# A nanobody against a DUF1801 protein

The target is a DUF1801 domain-containing protein from *Litorilituus sediminis*. All structures and binding effects described here are computed, not measured.

Target sequence: MDSKVQEVINLYPKEIAQRLYQVRTLIYATAQEHNIGAITETLKWGEPSYISPVGSTIRLGWKKQTPDNYYVYFHCKTSIIETIKEVYGEKFSYQGNRALVFNINQTLNNATLAHCLSLSLKYKK

Starting nanobody: QVQLVESGGGLVQAGGSLRLSCAASGYTSSLLAMGWFRQAPGKEREGVAAMVFFGDTTLYADSVKGRFTISRDKGKNTVYLQMDSLKPEDTATYYCAASKHRFKFRGYDQWGQGTQVTVSS

Here is the predicted structure of the unmutated complex.
């Protein structure tokens, strides 16, 4: 695990950090399932970022203004959020065409989220 | 990169049934959706039915709801269109199509050569 990414996540509220670690685990599991290759973990604009060799970058985020929410961002030049809206509709919450929005009181559906992550991880395949 | 081959078209009387098949080959692991489109002479191509391979979510054109069923074999890259209660208006060339990024009837970028369905009155 990248030590600078770990430091950033650990500065977030405890429940947020736990959910972001769960999403991180799912990113790597999804990449393995789809034979994506090595994911590069880094910070982009101070946010945990996951760079796929054959896809688009996933970013994870948290905002002090919405302390109980966490965010999964997709690259703005992709159609990924539009695709998720077409397939899942109101089963997810959205911030425009940039992000999936989650609340810490919400149970993650790992299968559905993994599918969404795969859209980004293999976007250029 | 993906090849789509349709089969199962033919001539059928109104009220009859046909089952179309579309076999996908090549690099299929990145496909989001497959679907069926149709085009009658002198008309624009229109979407008929589509499905996402994850969770088997489906979509139908209003004109075929309740009469047509899209399905797939999980162990094969084959998608089917069961067409029941066929009408002369269903006469068209039917195309299988695939999409990497979109599900609704737009943004399909891989196409088969088509199979003719003719429904006689």
């Amino acid at each position: 695990m990248d030590s600078k990414v770990q430091e950033v996540i650990n500065l977030y509220p405890k429940e947020i950090a736990q959910r972001l670690y769960q999403v991180r685990t799912l990113i790597y599991a999804t990449a393995q399932e789809h034979n994506i290759g090595a994911i590069t973990e880094t910070l982009k604009w101070g946010e945990p970022s996951y760079i796929s060799p054959v896809g688009s970058t996933i970013r994870l985020g948290w905002k002090k203004q919405t302390p109980d929410n966490y965010y999964v961002y997709f690259h703005c030049k992709t159609s990924i959020i539009e695709t998720i809206k077409e397939v899942y509709g109101e089963k997810f919450s959205y911030q425009g065409n940039r992000a999936l929005v989650f609340n810490i009181n919400q149970t993650l559906n790992n299968a559905t989220l993994a599918h969404c992550l795969s859209l980004s991880l293999k976007y250029k395949k | 990169q993906v090849q789509l081959v349709e089969s199962g078209g033919g001539l059928v009387q109104a009220g009859g049934s046909l089952r179309l098949s579309c076999a996908a080959s090549g690099y299929t692991s990145s496909l989001l959706a497959m679907g069926w489109f149709r085009q009658a002479p002198g008309k624009e191509r229109e979407g008929v039915a589509a499905m996402v391979f994850f969770g088997d979510t489906t979509l139908y054109a209003d004109s075929v709801k309740g009469r047509f069923t899209i399905s797939r074999d999980k162990g094969k890259n084959t998608v089917y269109l069961q067409m029941d209660s066929l009408k002369p208006e269903d006469t068209a060339t039917y195309y299988c199509a695939a999409s990497k990024h979109r599900f609704k009837f737009r943004g399909y970028d891989q196409w088969g050569q088509g199979t003719q369905v003719t429904v006689s009155s």

Numbering is sequential along each chain, not by an antibody scheme. The nanobody sits against a helical surface and the target's C-terminal tail. CDR1 reaches target Thr83, Lys122 and Lys125, while CDR2 rests on Val87, Ala111 and His115. CDR3 gathers around target Glu86 and also meets Thr83, Val87, Tyr123 and Lys125.

Mutations are always in the nanobody. Each variant is compared with its parent, the best design so far.

## 1. Phe54 to Tyr

Phe54 in CDR2 lies against target Ala111 and His115. With Tyr here, the modelled interaction is about as strong as before. The ring keeps both contacts and adds a hydrogen bond to the Ala111 backbone, perhaps only repaying the cost of taking its hydroxyl out of water. Phe stays.

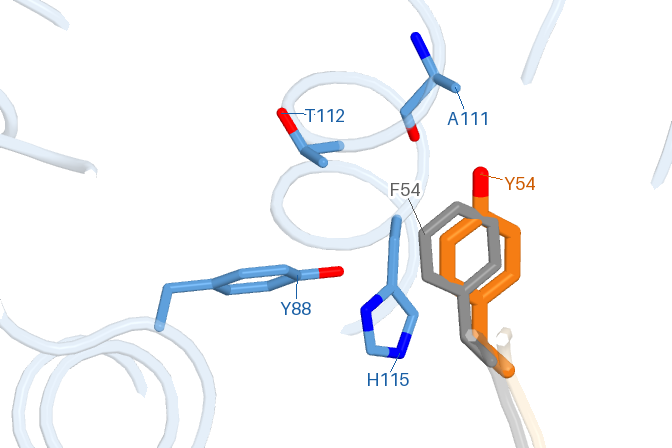
Phe54 to Tyr near Ala111 and His115, with the old side chain gray, the new one orange and target residues blue. Here and below, any dashes link polar atoms that lie close in one sampled model; the description keeps to bonds found in a majority of the models.

## 2. Lys100 to Glu and His101 to Tyr

In CDR3, Lys100 hydrogen-bonds to the backbone of target Lys125. His101 rests on target Tyr123 and bonds through its backbone to Thr83. The pair of mutations is expected to hurt greatly, and no reliable placement emerges. Glu cannot donate Lys's hydrogen bond, but either mutation could be responsible.

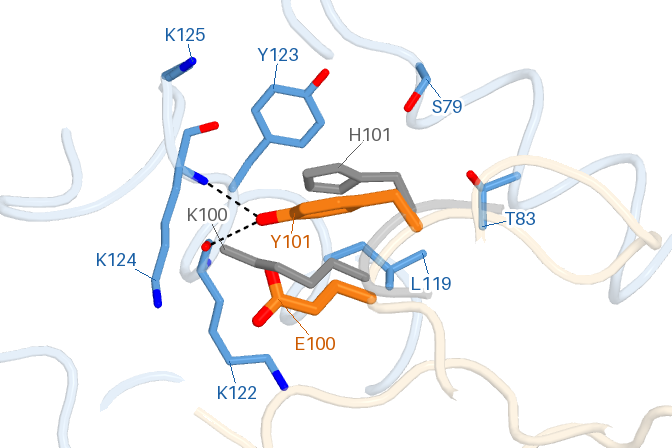
Lys100 to Glu and His101 to Tyr near target Thr83, Tyr123 and Lys125.

## 3. Ser29 to Ile

Ser29 in CDR1 makes a backbone hydrogen bond to target Lys122. Ile is expected to make little difference. The bond persists, probably because it needs no particular side chain, and the parent is retained.

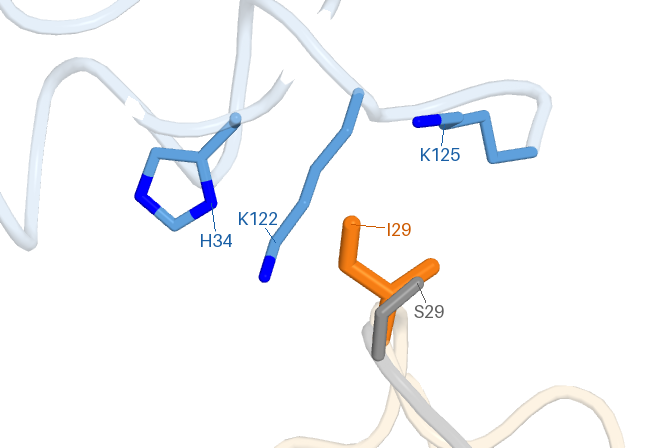
Ser29 to Ile near target Lys122.

## 4. Phe53 to Leu

Phe53 in CDR2 has no consistent contact with the target. The modelled interaction gets stronger with Leu, and this variant becomes the parent. Leu53 makes no consistent contact either, so any benefit is presumably indirect, perhaps through the loop's shape.

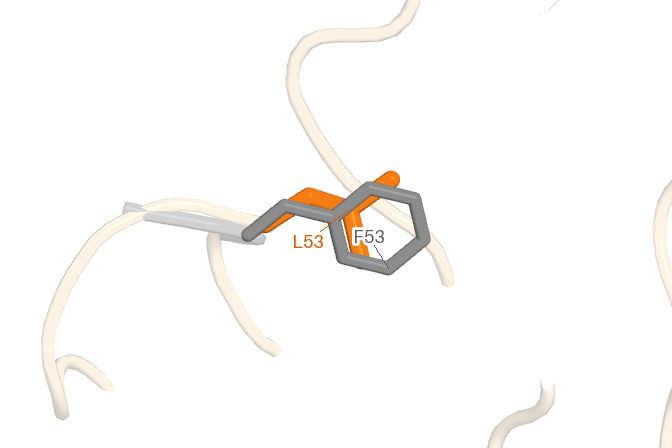
Phe53 to Leu, with no target residue close enough to be drawn.

## 5. Phe54 to Arg

Arg replaces the ring lying on target Ala111 and His115. This is expected to hurt, so Phe remains. Arg54 reaches His115 but loses Ala111, suggesting that a flexible, charged chain covers this patch less well than a ring.

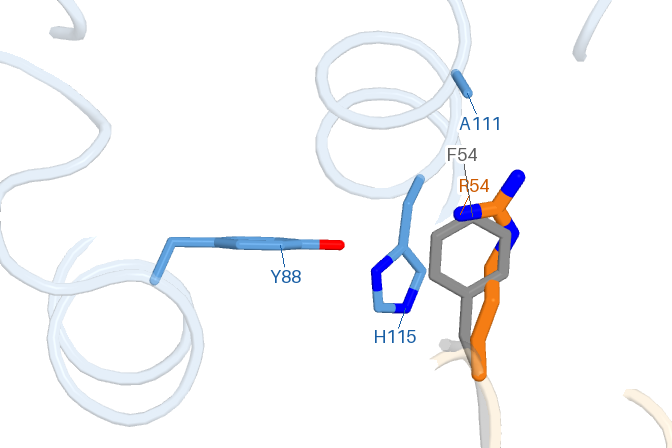
Phe54 to Arg near target Ala111 and His115.

## 6. Leu32 to Phe and Phe54 to Ile

Leu32 in CDR1 touches target Thr83, and Phe54 covers Ala111 and His115. Changing both makes the modelled interaction far weaker, with no dependable pose. Crowding at 32 or losing the ring at 54 could explain it, but the effects cannot be separated.

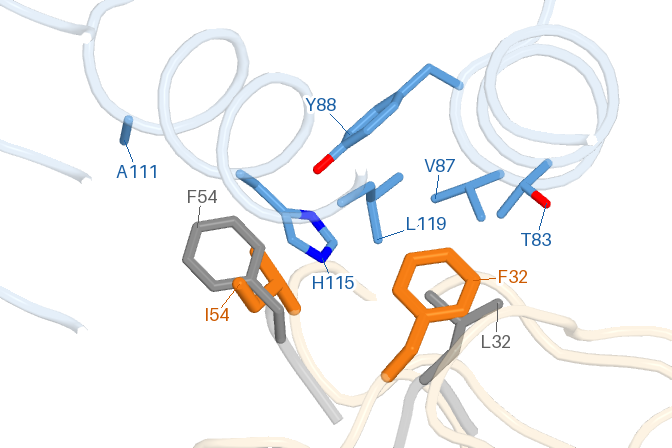
Leu32 to Phe and Phe54 to Ile near target Thr83, Val87, Ala111 and His115.

## 7. Phe54 to Glu

An acid takes the place of the ring against target Ala111 and His115. It is expected to hurt severely, and the nanobody's position becomes uncertain. A carboxylate is probably costly to bury where a nonpolar face used to sit.

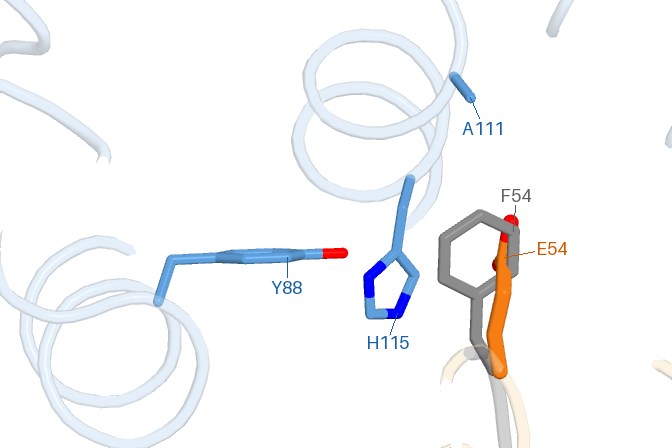
Phe54 to Glu near target Ala111 and His115.

## 8. Val52 to Leu

Val52 in CDR2 nestles against target Val87. Lengthening it to Leu leaves the modelled interaction much weaker. Leu52 still meets Val87, and nanobody Arg102 gains a salt bridge to target Glu82. However, nanobody Phe54 loses Ala111, and Phe103 stops packing against Glu86 and Val87. The extra bulk seems to dislodge neighbouring contacts.

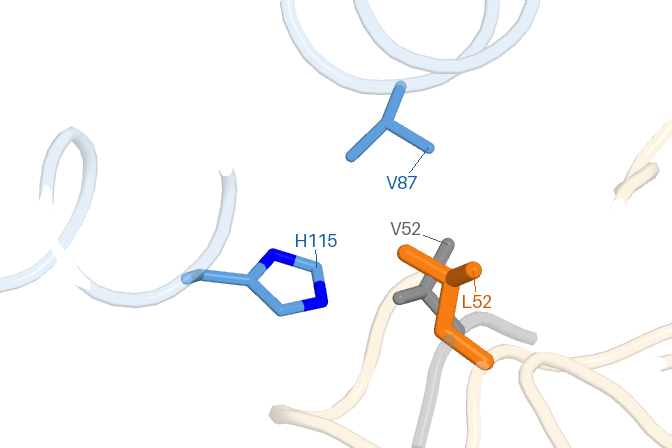
Val52 to Leu near target Val87 and His115.

## 9. Tyr27 to Phe

Tyr27 in CDR1 leans on target Lys125. Removing its hydroxyl leaves the modelled interaction essentially unchanged. Phe27 makes the same contact, so the hydroxyl appears dispensable. The parent keeps Tyr.

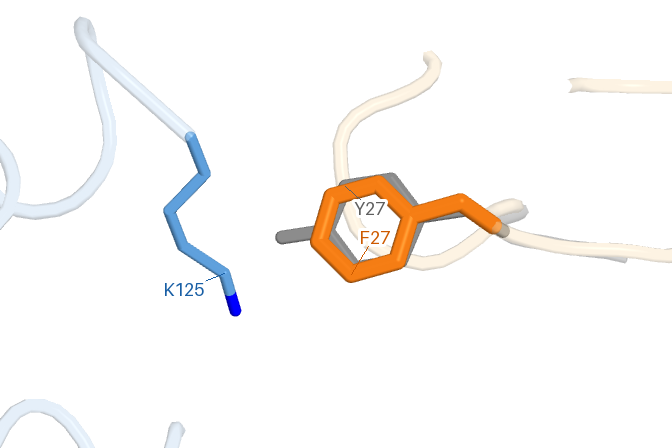
Tyr27 to Phe beside target Lys125.

## 10. Tyr27 to Asp and Phe54 to Leu

This variant replaces the rings that meet target Lys125 and the Ala111–His115 patch. Together the mutations are expected to hurt badly. Asp27 forms no lasting contact despite the lysine's opposite charge, and Leu54 retains only His115. Lost packing at either site may contribute.

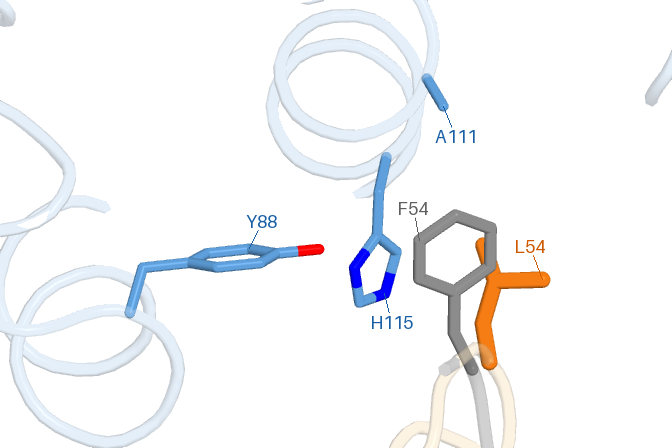
Phe54 to Leu near target Ala111 and His115.

## 11. Arg102 to Tyr and Phe103 to Leu

In CDR3, Arg102 forms a salt bridge with target Glu86. Phe103 bonds to Glu86 through its backbone and rests against it and Val87. The modelled interaction becomes far weaker with these mutations, and no trustworthy pose is found. A charge and a packing ring are replaced together, so neither can be singled out.

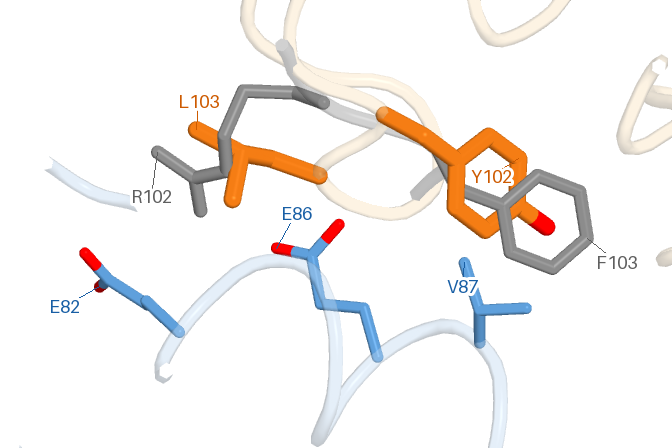
Arg102 to Tyr and Phe103 to Leu, laid onto the parent's pose near target Glu82, Glu86 and Val87.

## 12. Thr57 to Ile and His101 to Phe

Thr57 in CDR2 only grazes target Val87, while His101 meets Thr83 and Tyr123. The combination is expected to help, and both mutations pass into the new parent. Ile57 packs against target Tyr88 and Phe101 preserves the histidine's contacts, though nanobody Phe103 no longer packs against Glu86. Greater nonpolar contact is a plausible reason, but neither mutation can be credited alone.

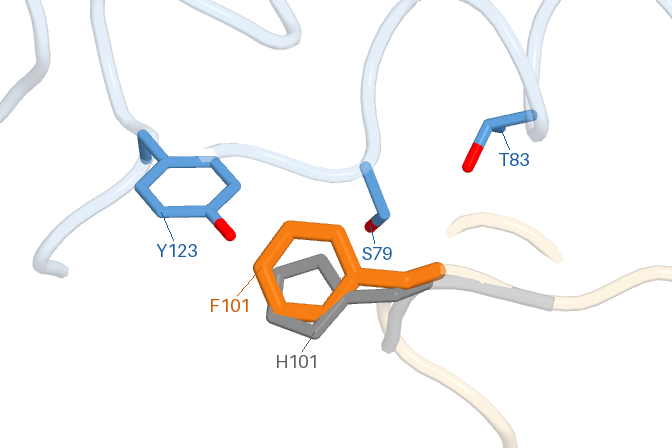
His101 to Phe near target Thr83 and Tyr123.

## 13. Phe103 to Tyr

Phe103 now rests on target Val87, its backbone still bonded to Glu86. Adding a hydroxyl weakens the modelled interaction, so Phe stays. Tyr103 keeps those contacts and also packs against Glu86, which leaves the decline unexplained.

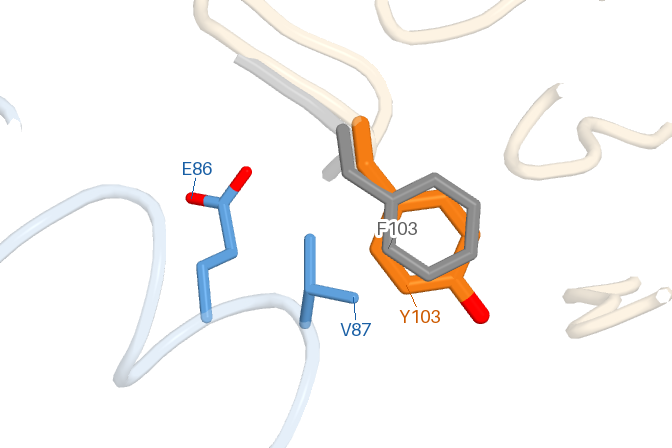
Phe103 to Tyr beside target Glu86 and Val87.

## 14. Leu32 to Thr and Phe101 to Leu

In this parent, Leu32 touches target Thr83 and Val87, while Phe101 lies on Tyr123 and bonds through its backbone to Thr83. Shrinking both is expected to hurt considerably.

Thr32 shifts to target His115, packing and hydrogen-bonding there, and Leu101 keeps only the backbone bond. Nanobody Tyr27 and Ser30 gain hydrogen bonds to target His34 and Lys122, respectively. Meanwhile, nanobody Phe54 loses Ala111, Ile57 loses Tyr88 and Lys100 loses Lys125. The interface appears to rearrange, with new polar contacts failing to compensate.

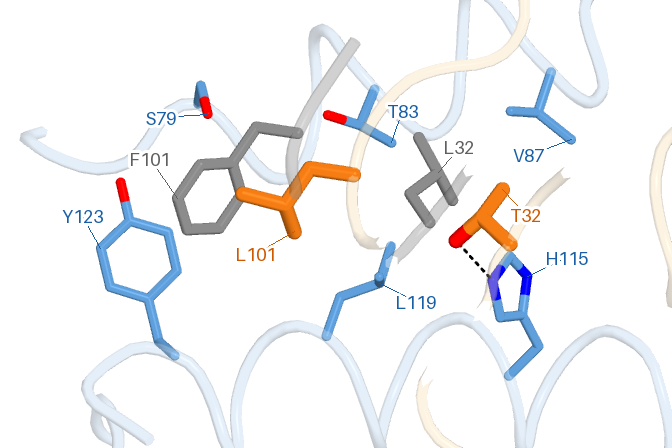
Leu32 to Thr and Phe101 to Leu near target Thr83, Val87, His115 and Tyr123.

## 15. Leu32 to Met

Met replaces the leucine against target Thr83 and Val87. The modelled interaction gets weaker, and Leu is kept. Met32 holds Val87 but exchanges Thr83 for Leu119, suggesting that shape matters here as well as hydrophobicity.

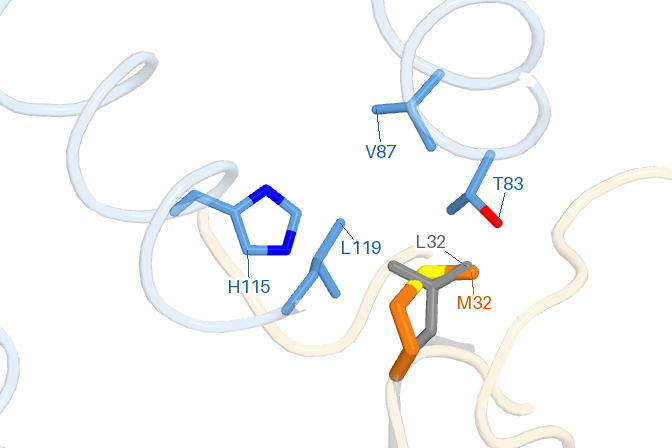
Leu32 to Met near target Thr83, Val87 and Leu119.

## 16. Arg102 to Phe

Arg102, the salt-bridge partner of target Glu86, becomes Phe. This is expected to hurt greatly, and the complex has no well-defined arrangement. A bulky nonpolar ring probably suits this acidic surface poorly.

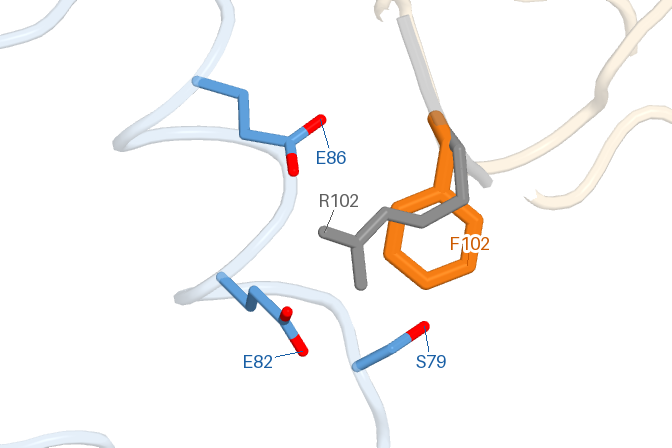
Arg102 to Phe near target Glu82 and Glu86.

## 17. Leu32 to Tyr

Tyr takes the leucine's place beside target Thr83 and Val87. The modelled interaction is far weaker, and the nanobody cannot be placed with confidence. The space may be too tight for a ring, consistent with the earlier variant containing Phe32.

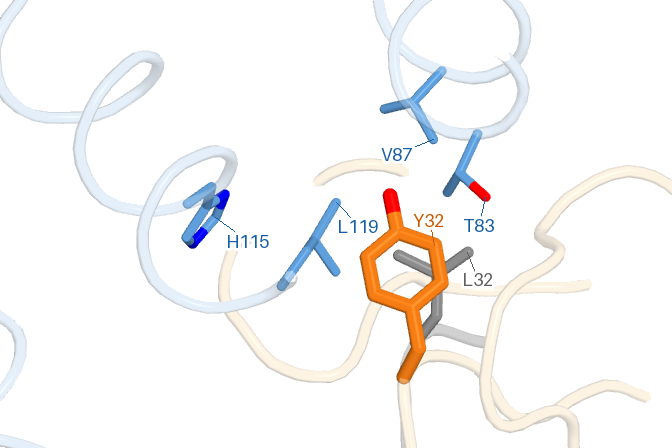
Leu32 to Tyr near target Thr83, Val87, His115 and Leu119.

## 18. Phe101 to Arg and Arg102 to Gly

Phe101 meets target Thr83 and Tyr123, and Arg102 pairs with Glu86. Mutating both is expected to have little net effect, so the parent stands. Arg101 keeps the old contacts and adds a hydrogen bond to the Tyr123 backbone, while Gly102 only brushes Glu86. The new bond may offset the lost salt bridge, which appears dispensable in this combination.

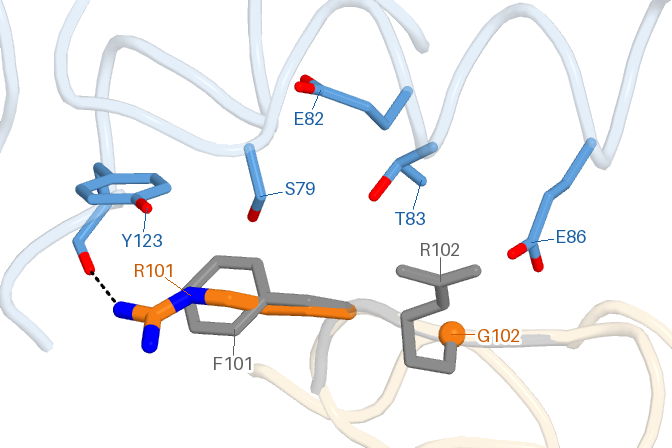
Phe101 to Arg and Arg102 to Gly near target Thr83, Glu86 and Tyr123.

## The resulting design

Variant 12 is the best overall, carrying Phe53 to Leu, Thr57 to Ile and His101 to Phe. It is predicted to bind far better than the starting nanobody, with moderate confidence in the interface.

Final sequence: QVQLVESGGGLVQAGGSLRLSCAASGYTSSLLAMGWFRQAPGKEREGVAAMVLFGDITLYADSVKGRFTISRDKGKNTVYLQMDSLKPEDTATYYCAASKFRFKFRGYDQWGQGTQVTVSS

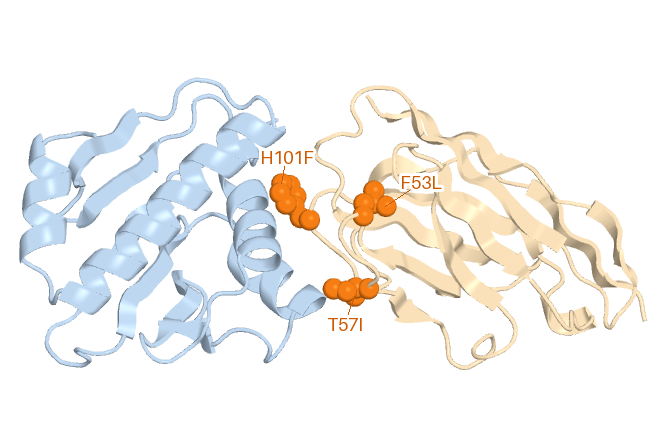
The whole final complex, with the target pale blue, the nanobody pale orange and side chains that differ from the start as orange spheres.

## What this target wants from a binder

The predictions favor closely fitted nonpolar side chains around target Thr83 and Val87: Leu at nanobody position 32, Val at 52 and Phe at 103. They also favor Phe or Tyr at 54, against target Ala111 and His115, and Leu over Phe at the noncontacting position 53. Ile57 on target Tyr88 and Phe101 on Tyr123 are favored as a pair.

Target Glu86 is held by the backbone of nanobody Phe103 and Lys104 and by Arg102, although Gly102 is tolerated alongside Arg101. Nanobody Lys100 bonds to the backbone of the target's tail. CDR1 offers some latitude, accepting Tyr or Phe at 27 and Ser or Ile at 29.

The predictions disfavor charge at 54, extra bulk at 52, Met or Tyr at 32, Phe at 102 and a hydroxyl at 103. An added hydrogen bond or salt bridge is no assurance of stronger predicted binding, especially when existing packing is lost.